# Tuning a minibinder against HyCI

The target is HyCI, the bacterial hydrogenase 3 maturation endopeptidase, and the starting design is an 80-residue minibinder. No experiments stand behind the structures or binding outcomes here; all are computed predictions.

Target sequence: MIDFDSLLKGKTVVVGIGNPLREDDYIGCYIAENLKDTVVSFNVEVNPEVFIDDIVNENPDTIIIFDAADFGGRPGEVRLIEEGNIDRFTLSSHTIPISFFIHLLKMKTSADIYIIGIQPESTGYREGLSGIVRKTGVDILKRIKKSIKQ

Starting binder: MSKYERVFFAIIAALDDFEDELAGTPMGEEARELVAELKRFARETLARGDVEFKTAEDRERFQRLALRLLALVEEAERRQ

Co-folded model of the target and the binder:
């Protein structure tokens, strides 16, 4: 179980990666979009490389990246993904590898970087989150908003 | 500037940053060659007016080369 109180240290930026046209692969984007009134967040879709300077220019202490990840968990399961596993677990629609994106961030900021994966139920070519993954997304939003409002 | 121009321009800038990181290391020559090849892919896609690589195969080749470049950076860091 992820403890957002311990992760959300200092100025936090949220990055949502995903594909709006691929069911649960949208989950990262969904989270970023629904946090825009609460925390600095970027819905980067499948092109995180475009946002590197914008992210760095926020001078964050913490960067939290949300993405759908297939780590063999149950649908809707949430896991902090070790950096060495990110390319193996993430879905492959991005222009550059996510590890490439993370390295570019590390070259330009000393922020702590966390990758949070959400196990999809389905990723067919269709808009909309599955019920299970949508519930997970709503729970994540509630927990982050509660943690920040403190 | 169009959205797809921004994507490929950002990729080219990122490739320059990786090449600069490897400058003066034993990996610098291979890095320069990889960056040149990756830039060729990106610029050709942009010149055709495409918003993405023409095929999934081209995207996968681009990603494999980009991961090779990252591996060179990691090797250089280990030799520090």
């Amino acid at each position: 179980m992820i403890d957002f109180d311990s992760l959300l240290k200092g100025k936090t930026v949220v990055v949502g990666i995903g594909n709006p046209l691929r069911e649960d692969d949208y989950i990262g984007c969904y989270i970023a979009e629904n946090l825009k009134d609460t925390v600095v967040s970027f819905n980067v879709e499948v092109n995180p490389e475009v946002f590197i300077d914008d992210i760095v220019n926020e001078n964050p202490d913490t960067i939290i990246i949300f993405d759908a990840a297939d780590f063999g968990g149950r649908p809707g399961e949430v896991r902090l993904i070790e950096e060495g596993n990110i390319d193996r677990f993430t879905l492959s629609s991005h222009t550059i590898p996510i590890s490439f994106f993370i390295h570019l961030l590390k070259m330009k900021t000393s922020a702590d970087i966390y990758i949070i994966g959400i196990q999809p139920e389905s990723t067919g070519y269709r808009e909309g989150l599955s019920g299970i993954v949508r519930k997970t997304g709503v729970d994540i939003l509630k927990r982050i908003k509660k943690s920040i409002k403190q | 500037m169009s959205k797809y121009e921004r994507v490929f321009f950002a990729i080219i800038a990122a490739l320059d940053d990786f090449e600069d990181e490897l400058a003066g290391t034993p990996m610098g020559e291979e890095a320069r060659e990889l960056v040149a090849e990756l830039k060729r892919f990106a610029r050709e896609t942009l010149a055709r007016g495409d918003v993405e690589f023409k095929t999934a195969e081209d995207r996968e080749r681009f990603q494999r080369l980009a991961l090779r470049l990252l591996a060179l950076v990691e090797e250089a860091e280990r030799r520090q």

The binder rests its first and third helices on HyCI. Along helix 1, Val7, Ala10 and Ile11 meet the target around Glu49 and Val50, while Ala14 and Phe18 face a target helix carrying Phe100, His103 and Leu104. Binder Asp17 forms a salt bridge with target Lys108, and binder Glu21 hydrogen-bonds to target His103.

On helix 3, binder Gln63 hydrogen-bonds to the backbone of target His94. The binder's Ala66, Leu67, Leu69, Leu70 and Val73 cover the target from Pro97 to His103. Each step mutates the best design so far, the incumbent.

## Step 1: F18K and E77Q

In the F18K/E77Q variant, the predicted interaction with the target is greatly weakened. Binder Phe18 had packed against target Phe100, His103 and Leu104, whereas binder Glu77 only grazed that histidine. The variant cannot be placed reliably. A charge on this largely nonpolar patch is the likelier culprit, though the mutations are not separated.

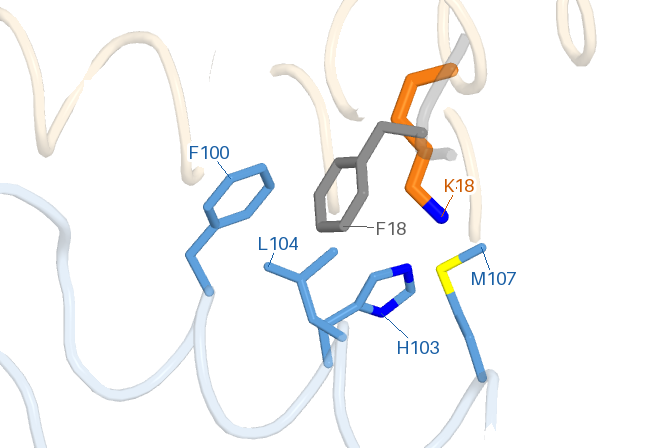
F18K beside target Phe100, His103, Leu104 and Met107, with the old side chain gray, the new one orange and target residues blue. Throughout, dashed lines are the polar contacts of just the one model drawn; the text counts only contacts that most of the models share.

## Step 2: A10L

A10L has a computed consequence for complex formation: a loss. The alanine sat against target Glu49 and Val50. With leucine the binder shifts, and this position meets target Ile52, Leu104 and Lys108 instead. Binder Lys3 and Tyr4 gain contacts while Val7 and Ile11 lose some, suggesting that leucine is too large for the original seat.

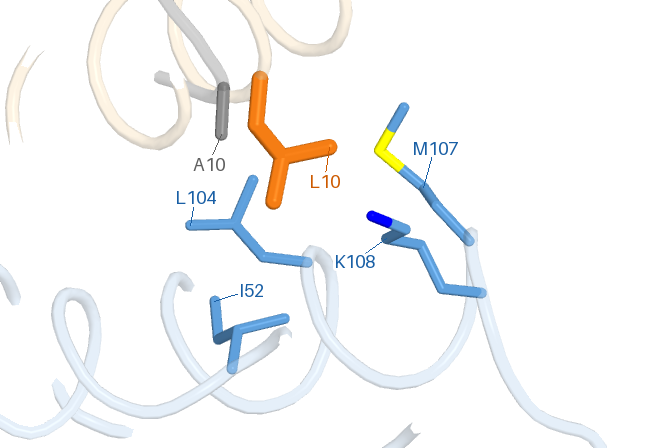
A10L near target Ile52, Leu104, Met107 and Lys108, with the old binder laid onto the new pose.

## Step 3: A14I and F62L

Per the model, A14I with F62L probably lowers affinity sharply. Binder Ala14 had rested on target Leu104, and binder Phe62 brushed target Thr95 and Ile96. No convincing complex emerges. Isoleucine may crowd a close approach between helices, but F62L could contribute too.

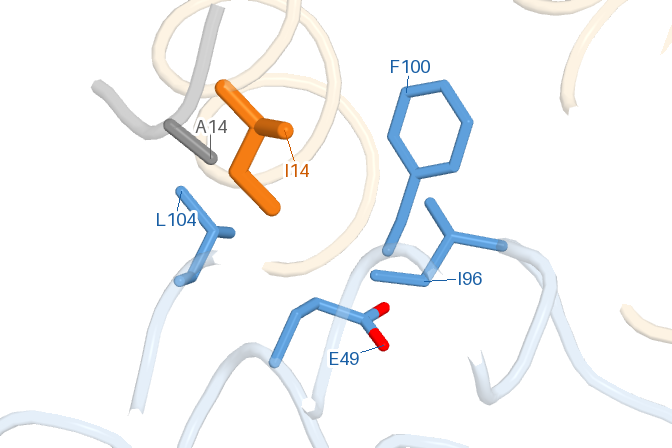
A14I among target Glu49, Ile96, Phe100 and Leu104.

## Step 4: Q63V

Modeling suggests that, upon Q63V, the binder loses affinity. Valine cannot replace glutamine's hydrogen bond to the backbone of target His94, and it only skims target Thr95 and Pro97. A new hydrogen bond from binder Glu77 to target His103 apparently fails to compensate. This target loop may prefer a polar neighbor.

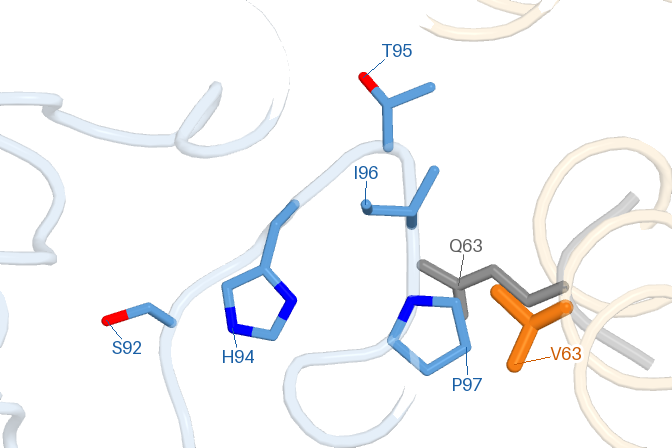
Q63V beside target Ser92, His94, Thr95, Ile96 and Pro97.

## Step 5: F53L, A66M and L70H

Variant F53L/A66M/L70H, modeled against the target, shows a large loss in affinity. Binder Ala66 had lain against target Pro97 and Phe100, and binder Leu70 against target Ser99 and His103; binder Phe53 hardly reached target Thr95. With no dependable pose to inspect, added bulk at 66 and polarity at 70 are only suspects.

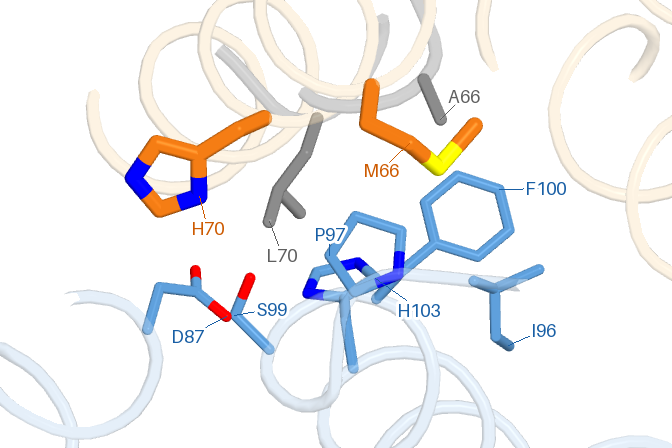
L70H and A66M laid onto the earlier pose, near target Pro97, Ser99, Phe100 and His103.

## Step 6: F53Y

In the F53Y variant, the predicted interaction is strengthened. This binder loop residue goes from grazing target Thr95 to packing against it. Nearby, binder Val51 gains a backbone hydrogen bond to target Asn47, although binder Ile11 loses touch with target Thr95 and Ile96. Tyrosine keeps the ring and adds a hydroxyl, which plausibly suits this polar edge. The variant becomes the incumbent.

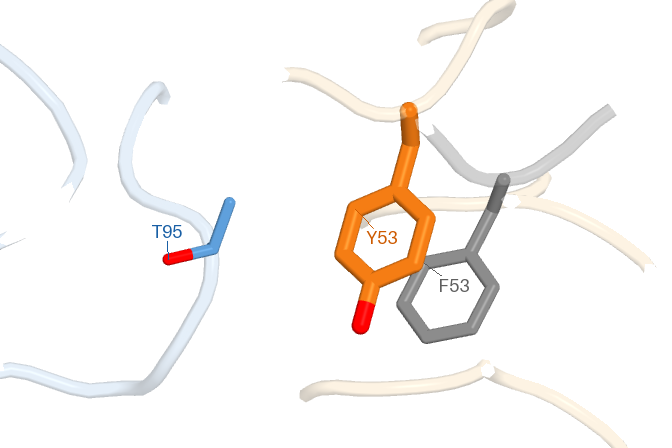
F53Y next to target Thr95.

## Step 7: F18Y, V51A and L69M

For F18Y, V51A and L69M together, the computed effect on complex formation is a large loss. Binder Phe18 and Leu69 had both leaned on target Phe100, and binder Val51 supplied the backbone bond to target Asn47. The variant finds no reliable placement. Disturbed packing around target Phe100 is one possible cause.

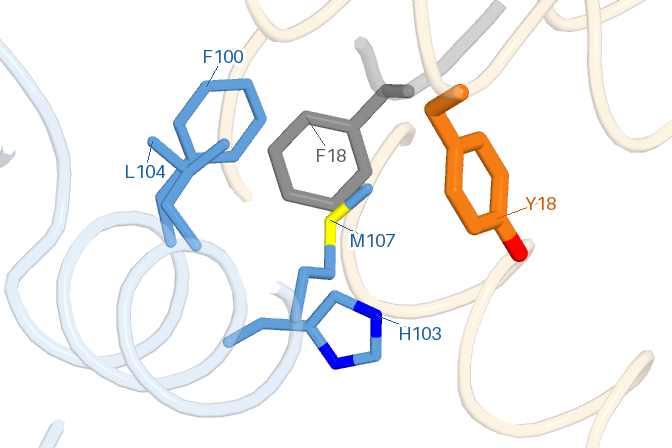
F18Y laid onto the earlier pose, facing target Phe100, His103, Leu104 and Met107.

## Step 8: R6K, V51T and F62Y

According to the model, R6K, V51T and F62Y probably cut affinity severely. Binder positions 6 and 62 remain marginal contacts. Binder Thr51 lacks the backbone bond to target Asn47, and binder Val7 trades target Val50 for Thr95. These modest changes do not readily explain so large a drop.

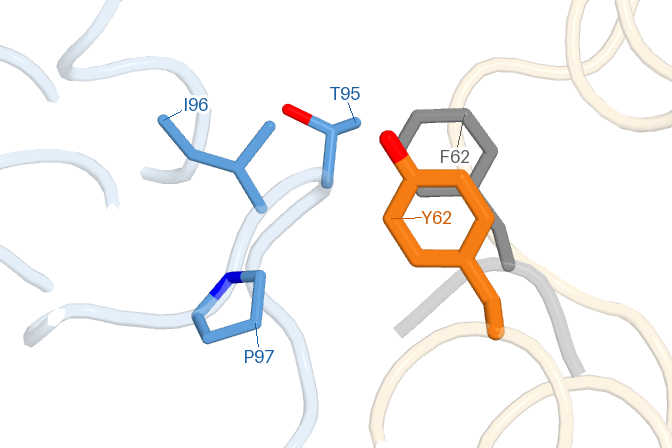
F62Y beside target Thr95, Ile96 and Pro97.

## Step 9: F18V, Y53Q and R59H

Modeling suggests that, with F18V, Y53Q and R59H, the binder roughly retains its affinity. Binder Val18 reaches only target Phe100, binder Gln53 has no stable partner, and the bond to target Asn47 disappears. Meanwhile, binder His59 hydrogen-bonds to the target backbone at Ser92 and His94, and binder Gln63 does so at Thr95. Gains and losses may cancel, and the incumbent stays.

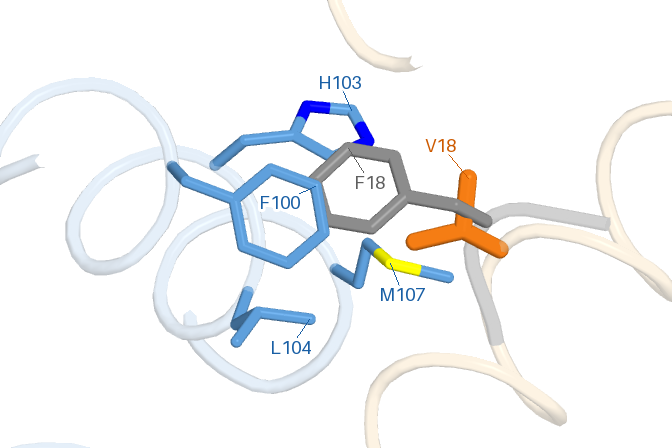
F18V facing target Phe100, His103, Leu104 and Met107.

## Step 10: V73N

Variant V73N, assessed against the target, shows a large predicted loss in affinity. Valine had packed against target His103, and asparagine hydrogen-bonds to it instead. A new hydrogen bond need not be a gain: the amide may give up more in leaving water than it recovers, and asparagine is a poor helix former.

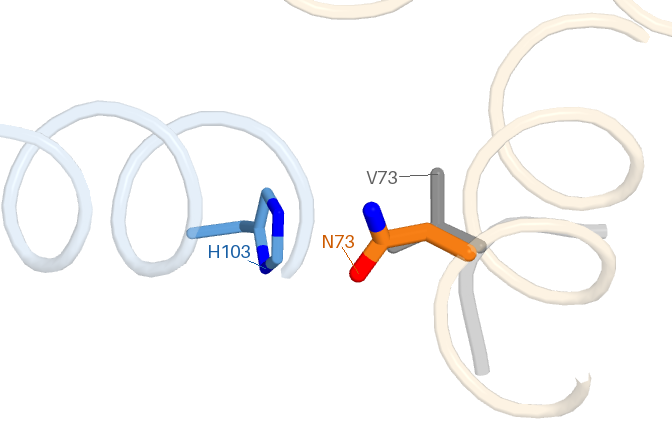
V73N next to target His103.

## Step 11: V51N, E52L and L67Y

In the V51N/E52L/L67Y variant, the modeled interaction is weakened. Binder position 51 loses its backbone bond to target Asn47, and position 52 moves from target Val46 to Thr95. Binder Tyr67 keeps leucine's contact with target Pro97 and adds Asp87. That extra reach may not offset the altered loop contacts.

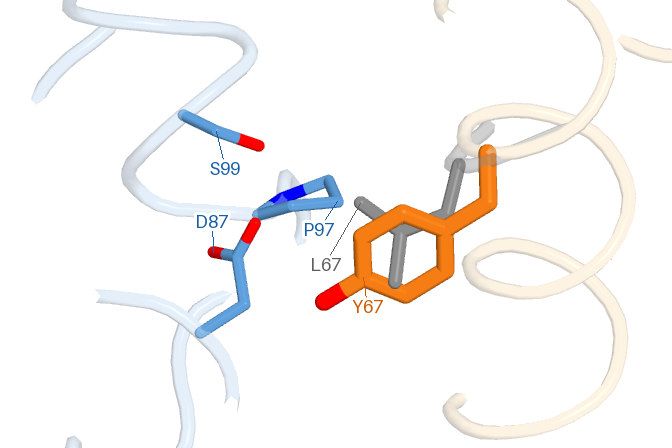
L67Y near target Asp87, Pro97 and Ser99.

## Step 12: F18R and L69N

The predicted consequence of F18R and L69N for complex formation is a heavy loss. Both original side chains had covered target Phe100, and the variant has no trustworthy bound arrangement. Charged and polar replacements are probably poor company for that aromatic ring.

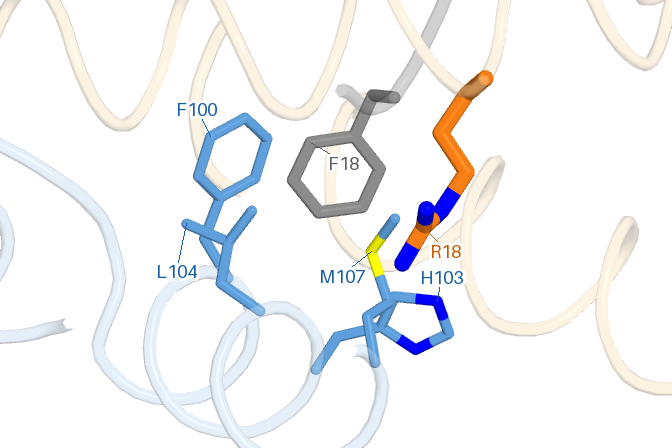
F18R laid onto the earlier pose, near target Phe100, His103, Leu104 and Met107.

## Step 13: A14G and V73A

Per the model, A14G with V73A probably boosts affinity. Both positions go from packing to faint contact, binder Gly14 with target Leu104 and binder Ala73 with target His103, while binder Glu21 gains packing against that histidine. Glycine usually costs helix stability, but smaller residues may let their neighbors settle better here. Neither mutation can be credited alone, and both join F53Y in the incumbent.

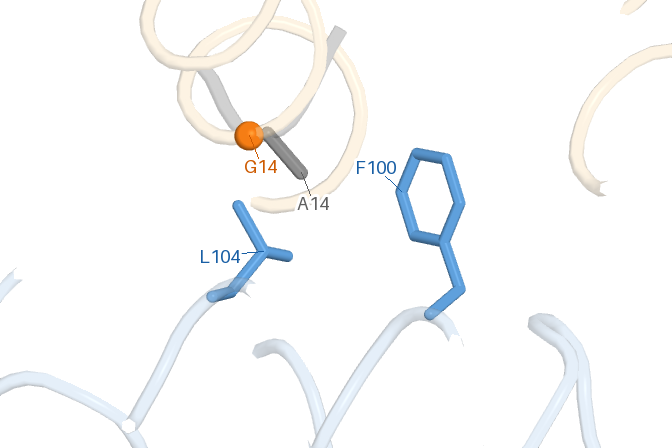
A14G opposite target Phe100 and Leu104.

## Step 14: A10P, F18M and E21V

Modeling suggests that, upon A10P, F18M and E21V, the binder loses a great deal of affinity. Binder Met18 keeps phenylalanine's partners, but binder Val21 cannot hydrogen-bond to target His103, and binder Pro10 and Val7 lose target Val50. Salt bridges from binder Lys3 and Asp17 to target Glu45 and Lys108, respectively, also vanish. Such scattered losses would fit proline distorting helix 1, though its effect is not isolated.

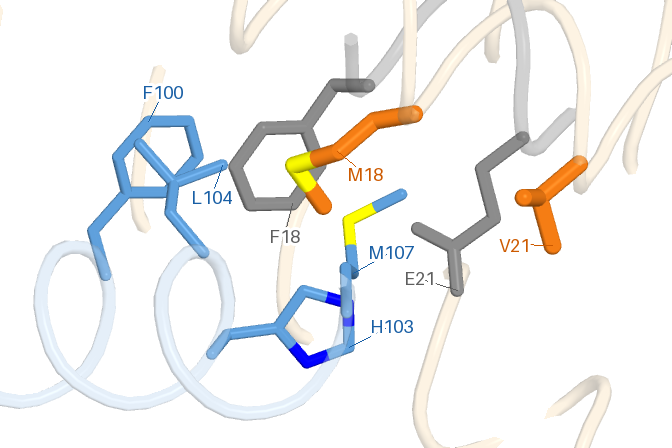
F18M and E21V beside target Phe100, His103, Leu104 and Met107.

## Step 15: F18V, E21Q and Q63N

Variant F18V/E21Q/Q63N, modeled against the target, gains affinity. Binder Val18 retains only target Phe100, while binder Gln21 preserves the hydrogen bond to target His103 and the packing against Met107. Binder Asn63 stays on target Pro97 but drops the backbone bond to target His94.

Elsewhere, binder Val7 picks up target Thr95, and binder Asp17 picks up target Met107. Shorter side chains may improve the overall fit, though the contacts do not reveal which mutation helps. All three enter the incumbent.

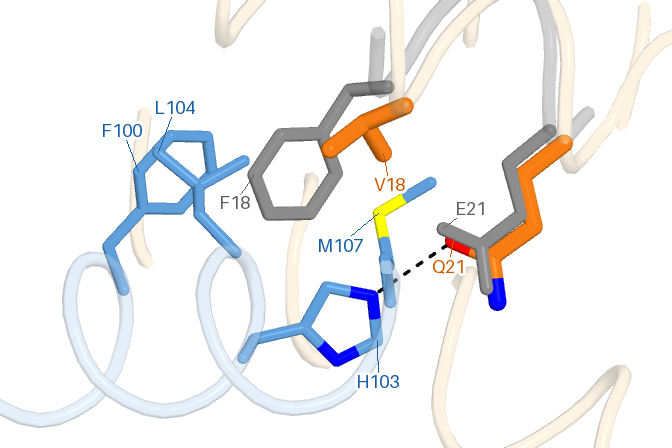
F18V and E21Q beside target Phe100, His103, Leu104 and Met107.

## Step 16: L70I

In the L70I variant, the predicted interaction is weakened. Leucine had spanned target Ser99, Phe100 and His103, and isoleucine lets go of the serine. The two side chains are equal in size, so shape is the likely issue: isoleucine branches closer to the backbone.

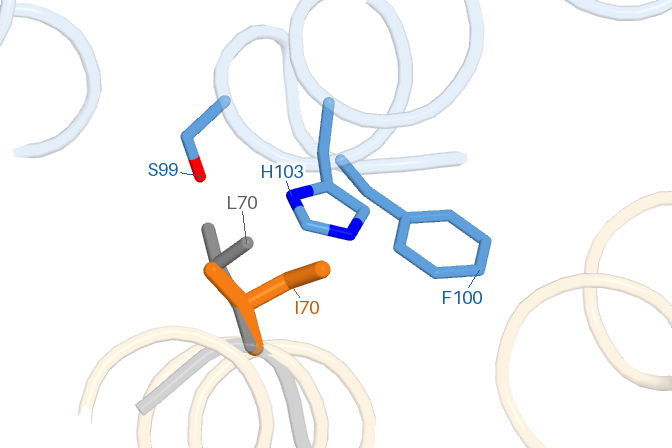
L70I against target Ser99, Phe100 and His103.

## Step 17: I11N

For I11N, the computed effect on complex formation is a large loss. Asparagine still packs against target Glu49, though binder Arg59 loses target Ser93. The contacts explain little here. Isoleucine's nonpolar bulk may support the binder's own fold as well as the interface.

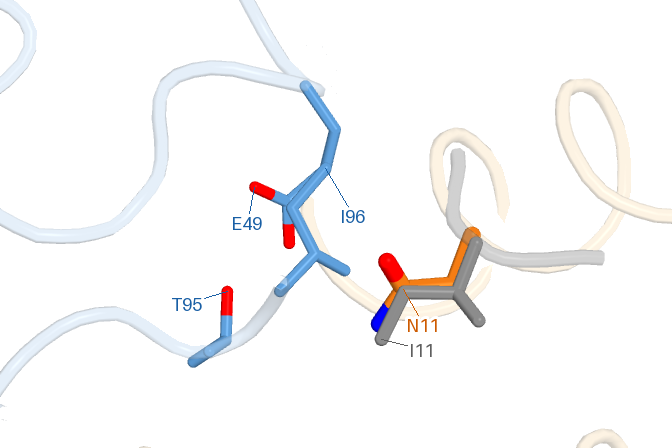
I11N near target Glu49, Thr95 and Ile96.

## Step 18: N63L

By the model's account, N63L probably lowers affinity steeply. Asparagine had rested on target Pro97, and with leucine the binder has no credible pose. Together with Q63V, this suggests that the target loop's exposed backbone favors an amide over a hydrocarbon, even without a steady hydrogen bond.

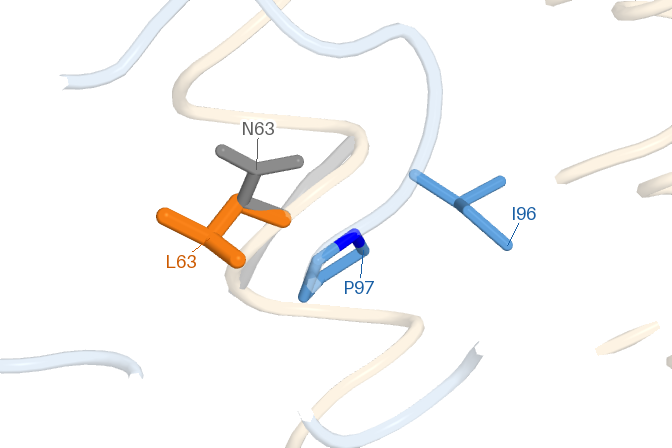
N63L laid onto the earlier pose, beside target Ile96 and Pro97.

## The final design

The best design is the incumbent from step 15, carrying A14G, F18V, E21Q, F53Y, Q63N and V73A.

Final binder: MSKYERVFFAIIAGLDDVEDQLAGTPMGEEARELVAELKRFARETLARGDVEYKTAEDRERFNRLALRLLALAEEAERRQ

It is predicted to bind far better than the start. In its confidently modeled interface, binder Tyr53 also hydrogen-bonds to the backbone of target Thr95, binder Leu15 meets target Phe100, and binder Phe62 rests on target Ile96.

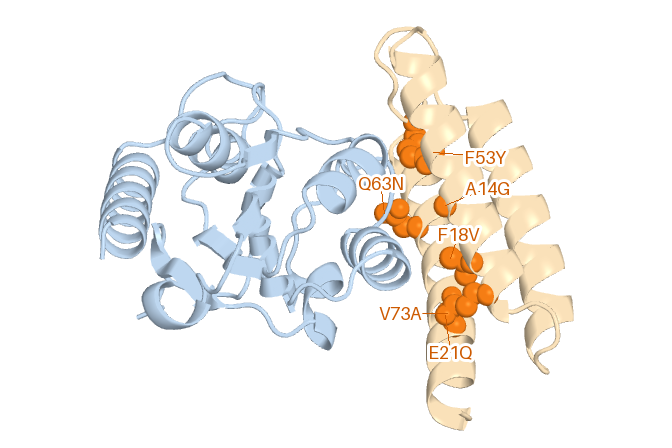
The final complex, with the target pale blue, the binder pale orange and side chains that differ from the start as orange spheres.

## What HyCI wants from a binder

The predictions favor a nonpolar cover over target Pro97 and Phe100, supplied by binder Leu15, Val18, Ala66, Leu67, Leu69 and Leu70, with leucine preferred to isoleucine at 70. Near target Glu49 and Val50, the favored binder keeps Val7, a small Ala10 and a hydrophobic Ile11. More bulk is not automatically better: glycine at binder position 14, valine at 18 and alanine at 73 all arrive in improved variants, though always alongside other mutations.

The favored polar groups are specific: a hydrogen-bonding side chain at binder position 21 for target His103, an amide at 63 beside target Pro97, and tyrosine at 53 against target Thr95.

On the binder, single mutations argue against leucine at 10, asparagine at 11 or 73, and valine or leucine at 63. Less certainly, because they appear only in combinations, the predictions also disfavor proline at 10, isoleucine at 14, positive charge at 18 and polar residues at 69 or 70.